Shaping an antibody against an MpsC domain protein

The target is a Bacillales protein containing an MpsC domain, named for the Na+-translocating membrane potential-generating system. The site, approached here by an antibody Fv, spans helices near both ends of the target sequence and the neighbouring loops.

Target sequence: MTVSTSKLSQTIKKDLAYLYNRVNQEIYGTGVKKQRIETFDDRVIIFAQHKRVQALHMLSQNFHHLTISVDSALIVEFKSLFKGMIEDALHLKVRTILKDYDPVTEEACTIIYFEE

Starting antibody: VH: QVQLVESGGGVVRPGRSLRLSCAASGFTFSDSRMNWVRQAPGKGLEWVAYIRHDGYIKNYRDSVKGRFTISRDDSKNTLYLQMNSLRTEDTAVYYCARANKISLSSRGIVKIIIVWGLGTTVTVSS VL: DIVMTQSPLSLSVTPGEPASISCRSSQSVVSLTGYEFLDWYLQKPGHSPQLLIYLASKRFSGVPDRFSGSGSGTEYTLKISRVEAEDVGVYYCMQSLKFPRTFGQGTKLEIK

Here is the predicted structure of the unmutated complex.
Amino acid sequence: MTVSTSKLSQTIKKDLAYLYNRVNQEIYGTGVKKQRIETFDDRVIIFAQHKRVQALHMLSQNFHHLTISVDSALIVEFKSLFKGMIEDALHLKVRTILKDYDPVTEEACTIIYFEE
Amino acid sequence: QVQLVESGGGVVRPGRSLRLSCAASGFTFSDSRMNWVRQAPGKGLEWVAYIRHDGYIKNYRDSVKGRFTISRDDSKNTLYLQMNSLRTEDTAVYYCARANKISLSSRGIVKIIIVWGLGTTVTVSS
Amino acid sequence: DIVMTQSPLSLSVTPGEPASISCRSSQSVVSLTGYEFLDWYLQKPGHSPQLLIYLASKRFSGVPDRFSGSGSGTEYTLKISRVEAEDVGVYYCMQSLKFPRTFGQGTKLEIK
Repeated sequence: MTVSTSKLSQTIKKDLAYLYNRVNQEIYGTGVKKQRIETFDDRVIIFAQHKRVQALHMLSQNFHHLTISVDSALIVEFKSLFKGMIEDALHLKVRTILKDYDPVTEEACTIIYFEE
Repeated sequence: QVQLVESGGGVVRPGRSLRLSCAASGFTFSDSRMNWVRQAPGKGLEWVAYIRHDGYIKNYRDSVKGRFTISRDDSKNTLYLQMNSLRTEDTAVYYCARANKISLSSRGIVKIIIVWGLGTTVTVSS
Repeated sequence: DIVMTQSPLSLSVTPGEPASISCRSSQSVVSLTGYEFLDWYLQKPGHSPQLLIYLASKRFSGVPDRFSGSGSGTEYTLKISRVEAEDVGVYYCMQSLKFPRTFGQGTKLEIK
């Protein structure tokens, strides 16, 4: 049985919002401030705002390259944990997750590609 | 032959700790999703804990959360359950159980518990 | 938590006669893709549980065709068309849609 992409998108936003917040708390130590979820055929885009890890904020002037590397590592860990939680909670195959975070504006964007 | 053998059970007083082990053979342990399921004397089955193949994602029943820790050592093909702050209600036979991931469709998956160990008995009494 | 309720809790059957066990869930165990995440296990006396039926209706490898599963949503049934002596034990339904995984109370099947 196959659920159409439009119907799947309508039913999963609430679950994805919950899982995203759990992962954000685990990785960044904080929940999200603003969150908006947009659905497309085989993918979902999540917009969120959250604070940068405080230690990185304190180091940014004198250790810029290090803070960028840590930001990148946190994104890698976020994607791995989020993929696993989606698979376990929603029983859906995730093809890939793309993600970026801008510490100046505190804006994050995450794109989930489901298998099709 | 696929096999799961539990060990480490025993008799302990409340508040003490035990560590259960589950030795796995006959399958690729590093790809497996593992569970602990327990059964109190004369009672039904009760799921306890789950660990995903990557070791990163774990889930626990509420009554053991914060006291029990599931872990795995893929180099030894061994699943563990560290049980701290044991209570009399933790008295049970503990089963190690393997779930297989099965593809249902291009998008769907399910994890089905197929292989069970023989069980190891934990008795918590004063 | 999804509560699984089995009925009856005990069943005494004459060999060769049918048996039926029901399992009700406190909420739907149907996934987003429409599959019933409901499994049936048998625990024979002195043994570990063994899988009989998965996804509500699919027989596991080696399980005799006298075992069948059916149901949808919150109500599920395991049927044994002709009970044999080897079928004695305790039958459990289990949902695997949400954590924590939860079992029914068990149904003890005995031979008259």

HC and LC mark the antibody's heavy and light chains, each numbered sequentially. All structures and binding effects here are computed, and none is measured. Each trial alters the baseline, the best design so far.

Trial 1. Q: HC Tyr50, in CDR-H2, hydrogen-bonds to target Asp88 and rests against it. With phenylalanine in its place, how does binding compare with the baseline?

A: Predicted binding is worse. Phenylalanine makes no steady contact, although HC Arg33 now pairs with target Asp88. The missing hydroxyl probably anchored the ring to that carboxylate.

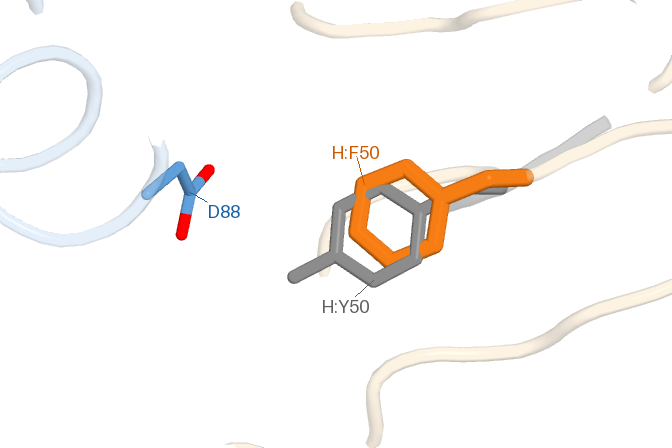
Phenylalanine in place of HC Tyr50 beside target Asp88, with the old side chain gray, the new orange and the target blue. Dashes in these pictures mark polar contacts in a single prediction; some don't hold up in repeat predictions, and the text doesn't count them.

Trial 2. Q: LC Leu97, in CDR-L3, hydrogen-bonds through its backbone to target His91. Does histidine in its place gain or lose affinity?

A: It loses predicted affinity. The backbone bond survives, and the contacts do not explain the loss.

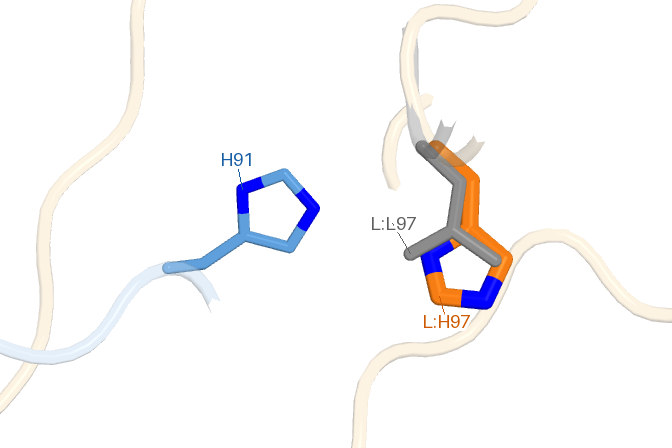
Histidine in place of LC Leu97, with target His91.

Trial 3. Q: HC Ile57, in CDR-H2, lies against target Leu81, Gly84 and Met85. How does tyrosine in its place fare?

A: It is predicted to fall short of the baseline. Tyrosine touches target Met85 and Asp88 but leaves Leu81 and Gly84, suggesting that the ring is too bulky for this helical patch.

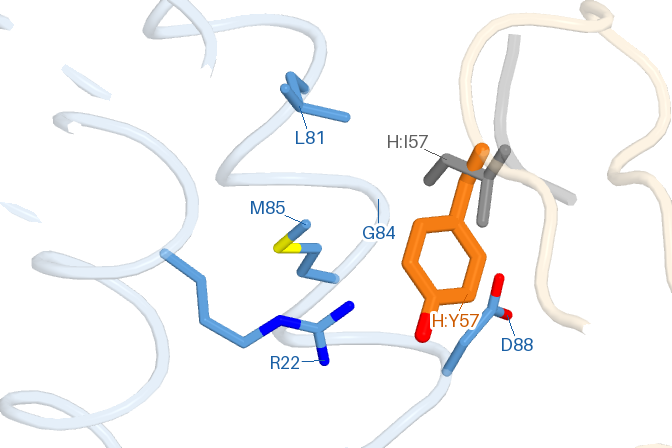
Tyrosine in place of HC Ile57, with target Leu81, Gly84, Met85 and Asp88.

Trial 4. Q: Would valine in place of HC Ile57, facing the same Leu81, Gly84 and Met85 of the target, be preferred?

A: Yes, modelled binding is better, and this becomes the baseline. Valine keeps target Gly84 and Met85, while HC Tyr56 gains a hydrogen bond to target Glu77 and packing against Glu77 and Ser80. The smaller side chain may let its neighbour settle closer.

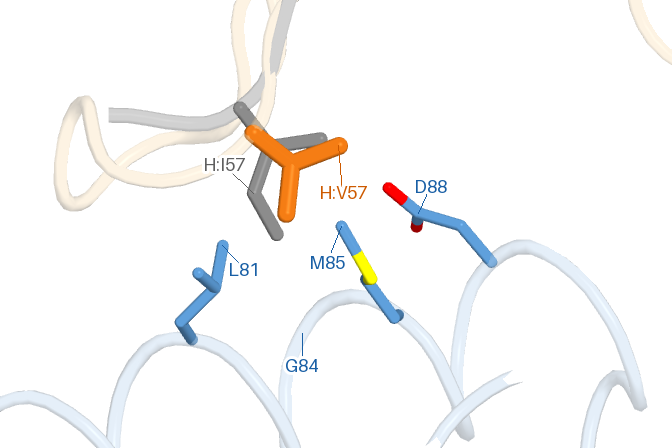
Valine in place of HC Ile57, with target Leu81, Gly84 and Met85.

Trial 5. Q: HC Tyr50 bonds to target Asp88, and HC Ser106, in CDR-H3, to target Lys93 and Glu116. How does binding compare with leucine in place of Tyr50 and lysine in place of Ser106?

A: Predicted binding is far worse. Leucine loses Asp88, and lysine keeps only the backbone bond to Lys93. Either lost hydroxyl could contribute.

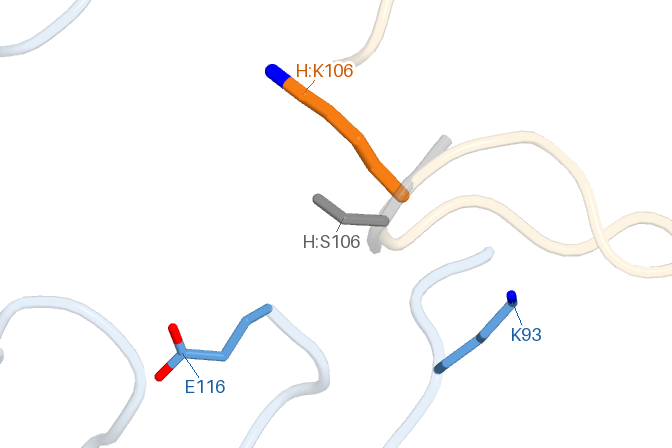
Lysine in place of HC Ser106, with target Lys93 and Glu116.

Trial 6. Q: LC Phe99, in CDR-L3, grazes target Asp88. Does leucine in its place gain or lose affinity?

A: It loses computed affinity. Leucine has no steady contact, and HC Ser106 loses its bond to target Lys93. The ring may support the surrounding loops.

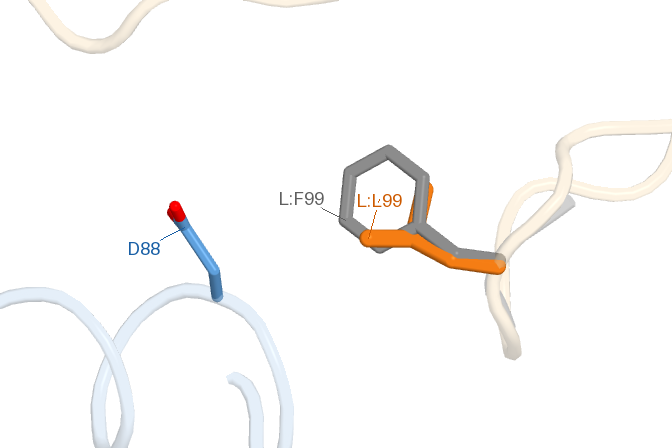
Leucine in place of LC Phe99, with target Asp88.

Trial 7. Q: HC Ile109, in CDR-H3, nestles against target Glu87, His91, Leu92 and Lys93, bonding backbone to backbone with His91. LC Phe37, in CDR-L1, also touches His91. How do proline in place of Ile109 and valine in place of Phe37 fare?

A: They fall far short in the prediction, which cannot place the antibody reliably. Proline lacks a backbone hydrogen to donate and valine offers less surface, so either could be responsible.

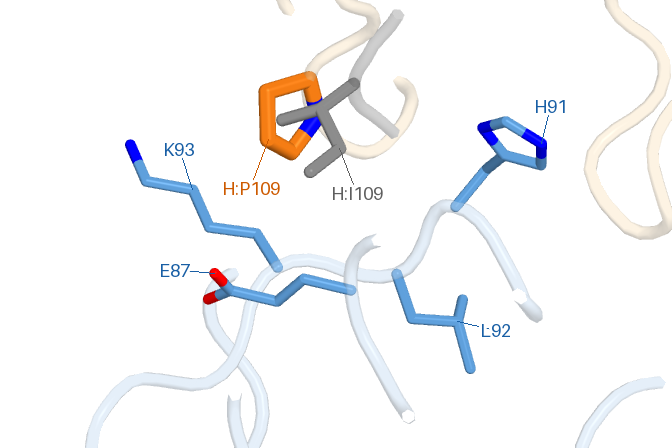
Proline in place of HC Ile109, with target Glu87, His91, Leu92 and Lys93.

Trial 8. Q: HC Arg52, in CDR-H2, touches target Gly84 and forms salt bridges with Glu87 and Asp88. Would proline in its place be preferred?

A: No, the baseline is predicted to bind better. Proline only brushes Asp88, while HC Tyr56 and Ile109 lose packing against target Glu77 and Leu92, respectively. Its rigid backbone may distort the loop.

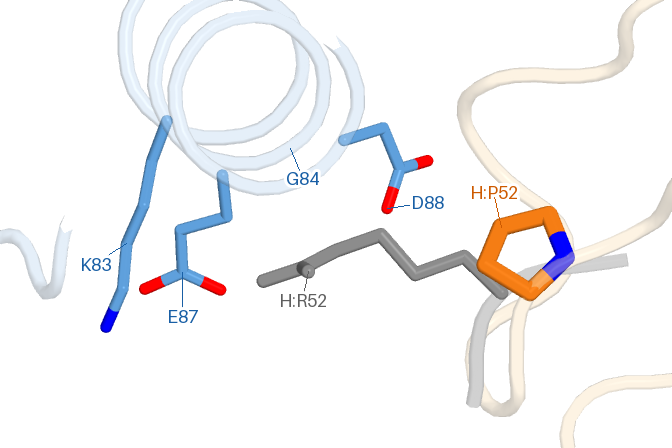
Proline in place of HC Arg52, with target Gly84, Glu87 and Asp88.

Trial 9. Q: HC Ser106 bonds to target Lys93 and Glu116, and HC Arg107 to the target backbone at Asp41, Lys93 and Glu115. With tyrosine in place of each, how does binding compare?

A: Modelled binding is comparable, and the baseline stays. HC Tyr106 makes only glancing contacts, while HC Tyr107 keeps the Lys93 bond and lies against target Asp42, Phe114, Glu115 and Glu116. New packing may offset lost hydrogen bonds.

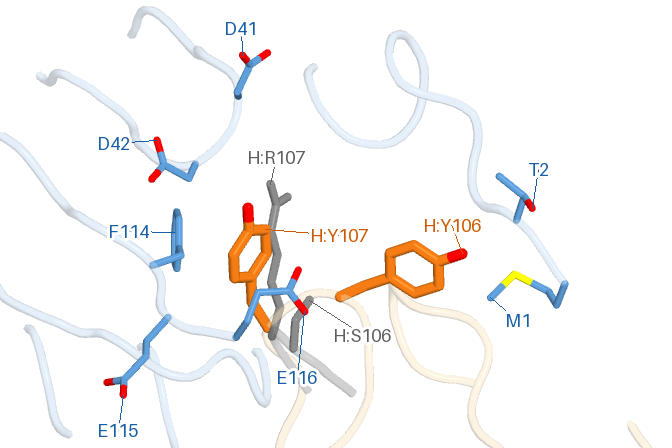
Tyrosines in place of HC Ser106 and Arg107, with target Asp42, Phe114, Glu115 and Glu116.

Trial 10. Q: HC Tyr50 holds target Asp88, and HC Arg107 the target backbone. Does histidine in place of each gain or lose affinity?

A: Predicted affinity drops sharply, with no trustworthy bound arrangement. Histidine may not reach Asp88 as tyrosine does, but the two changes cannot be separated.

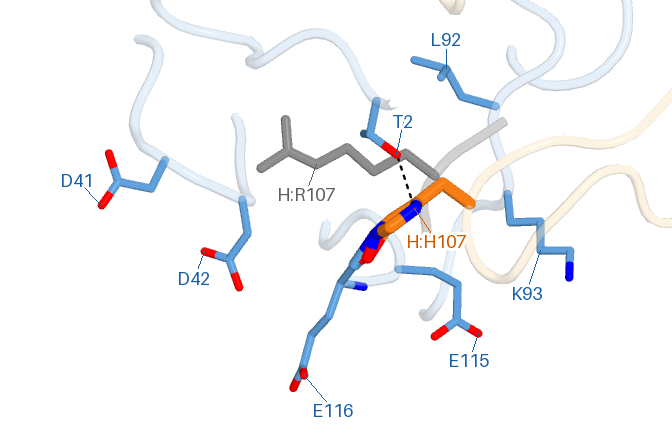
Histidine in place of HC Arg107, with target Asp41, Lys93 and Glu115.

Trial 11. Q: HC Ile109 packs around target His91, to which LC Leu97 bonds. How do asparagine in place of Ile109 and glutamine in place of Leu97 fare?

A: They are predicted to fall short. Both keep their backbone bonds, and glutamine adds a hydrogen bond to His91, but asparagine loses isoleucine's packing. That nonpolar surface may matter more than the added bond.

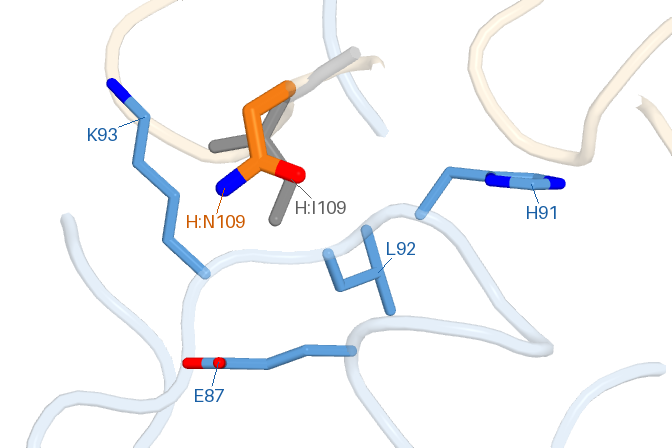
Asparagine in place of HC Ile109, with target Glu87, His91, Leu92 and Lys93.

Trial 12. Q: Would asparagine in place of HC Arg52, which pairs with target Glu87 and Asp88, be preferred?

A: Yes, predicted binding is better, and this becomes the baseline. Asparagine merely skims target Gly84 and Asp88, while HC Arg107 gains packing against target Asp42. The salt bridges appear dispensable, though the contacts do not clearly explain the gain.

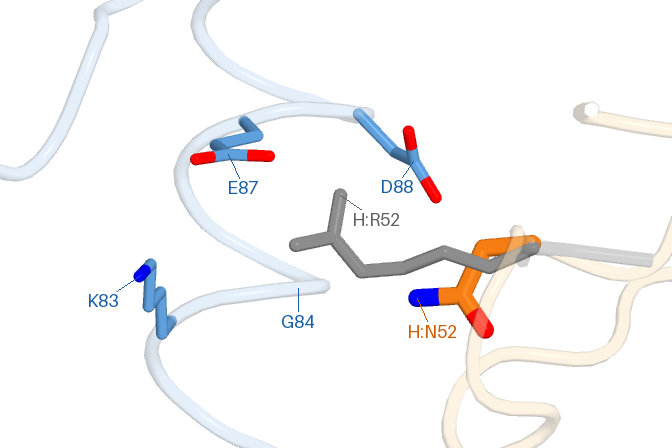
Asparagine in place of HC Arg52, with target Gly84, Glu87 and Asp88.

Trial 13. Q: HC Tyr50 bonds to target Asp88, and LC Phe37 leans on target His91. With lysine in place of Tyr50 and tyrosine in place of Phe37, how does binding compare?

A: Computed binding is far worse. Lysine forms a salt bridge with Asp88 and tyrosine still touches His91, but other contacts rearrange. Charge may be a poor substitute for Tyr50's fit, though the LC change could also hurt.

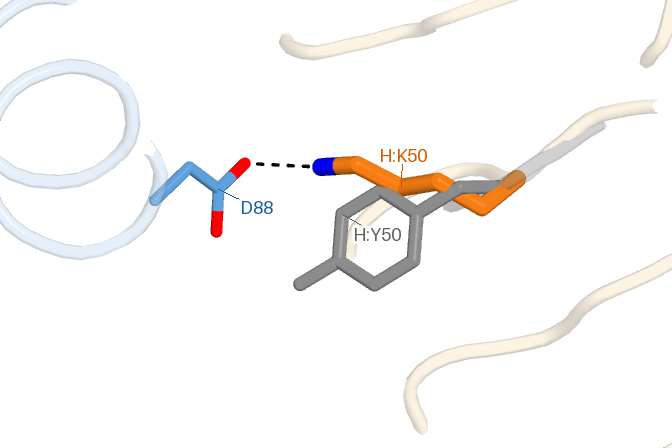
Lysine in place of HC Tyr50, with target Asp88.

Trial 14. Q: HC Arg107 bonds to the target backbone and rests against target Asp42, Phe114 and Glu115. Does lysine in its place gain or lose affinity?

A: Neither; predicted affinity is about the same, and the baseline stays. Lysine retains only the backbone bond with target Lys93, suggesting that arginine's side-chain contacts add little overall.

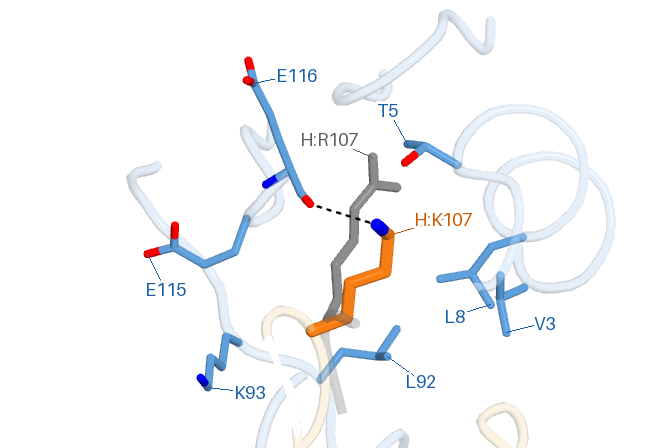
Lysine in place of HC Arg107, with target Lys93, Glu115 and Glu116.

Trial 15. Q: HC Arg33, in CDR-H1, forms a salt bridge with target Glu87, while HC Lys101, in CDR-H3, has no steady target contact. How do serine in place of Arg33 and glutamine in place of Lys101 fare?

A: They are predicted to outperform the baseline, and both are kept. Serine makes no lasting contact, glutamine grazes target Lys93, and HC Arg107 gains a hydrogen bond to target Thr5. Less crowding of positive charge may help, but neither change can be credited alone.

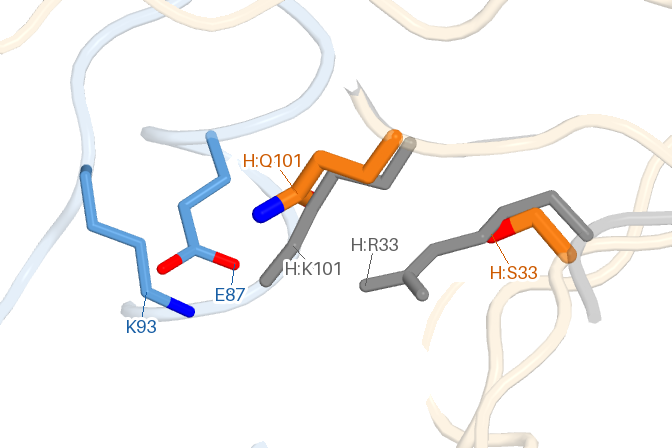
Serine and glutamine in place of HC Arg33 and Lys101, with target Glu87 and Lys93.

The best design comes from trial 15 and carries HC Ser33, Asn52, Val57 and Gln101. It is predicted to bind far better than the start, with a confidently modelled interface.

Final antibody: VH: QVQLVESGGGVVRPGRSLRLSCAASGFTFSDSSMNWVRQAPGKGLEWVAYINHDGYVKNYRDSVKGRFTISRDDSKNTLYLQMNSLRTEDTAVYYCARANQISLSSRGIVKIIIVWGLGTTVTVSS VL: DIVMTQSPLSLSVTPGEPASISCRSSQSVVSLTGYEFLDWYLQKPGHSPQLLIYLASKRFSGVPDRFSGSGSGTEYTLKISRVEAEDVGVYYCMQSLKFPRTFGQGTKLEIK

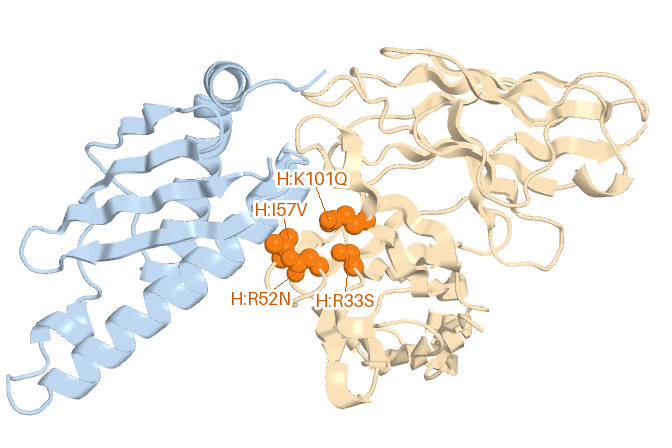
The final complex, with the target pale blue, the antibody pale orange and the changed side chains as orange spheres.

Along the target helix from Glu77 to Asp88, the predictions favor tyrosine at HC 50 for hydrogen bonding to Asp88, and a small nonpolar valine at HC 57 against Gly84 and Met85. HC Tyr56 and Lys111 also engage this helix, though neither was varied. Around target His91 and Lys93, they favor keeping hydrophobic HC Ile109, LC Phe37 and LC Leu97, with aromatic LC Phe99 as likely support. HC 107 tolerates lysine, or tyrosine alongside HC Tyr106, with its backbone bond intact.

The predictions disfavor a bulky ring at HC 57, proline in the contacting loops and loss of the Tyr50 hydroxyl. Despite the target's acidic residues, they prefer neutral, polar side chains to positive ones at HC 52 and, taken together, at HC 33 and 101.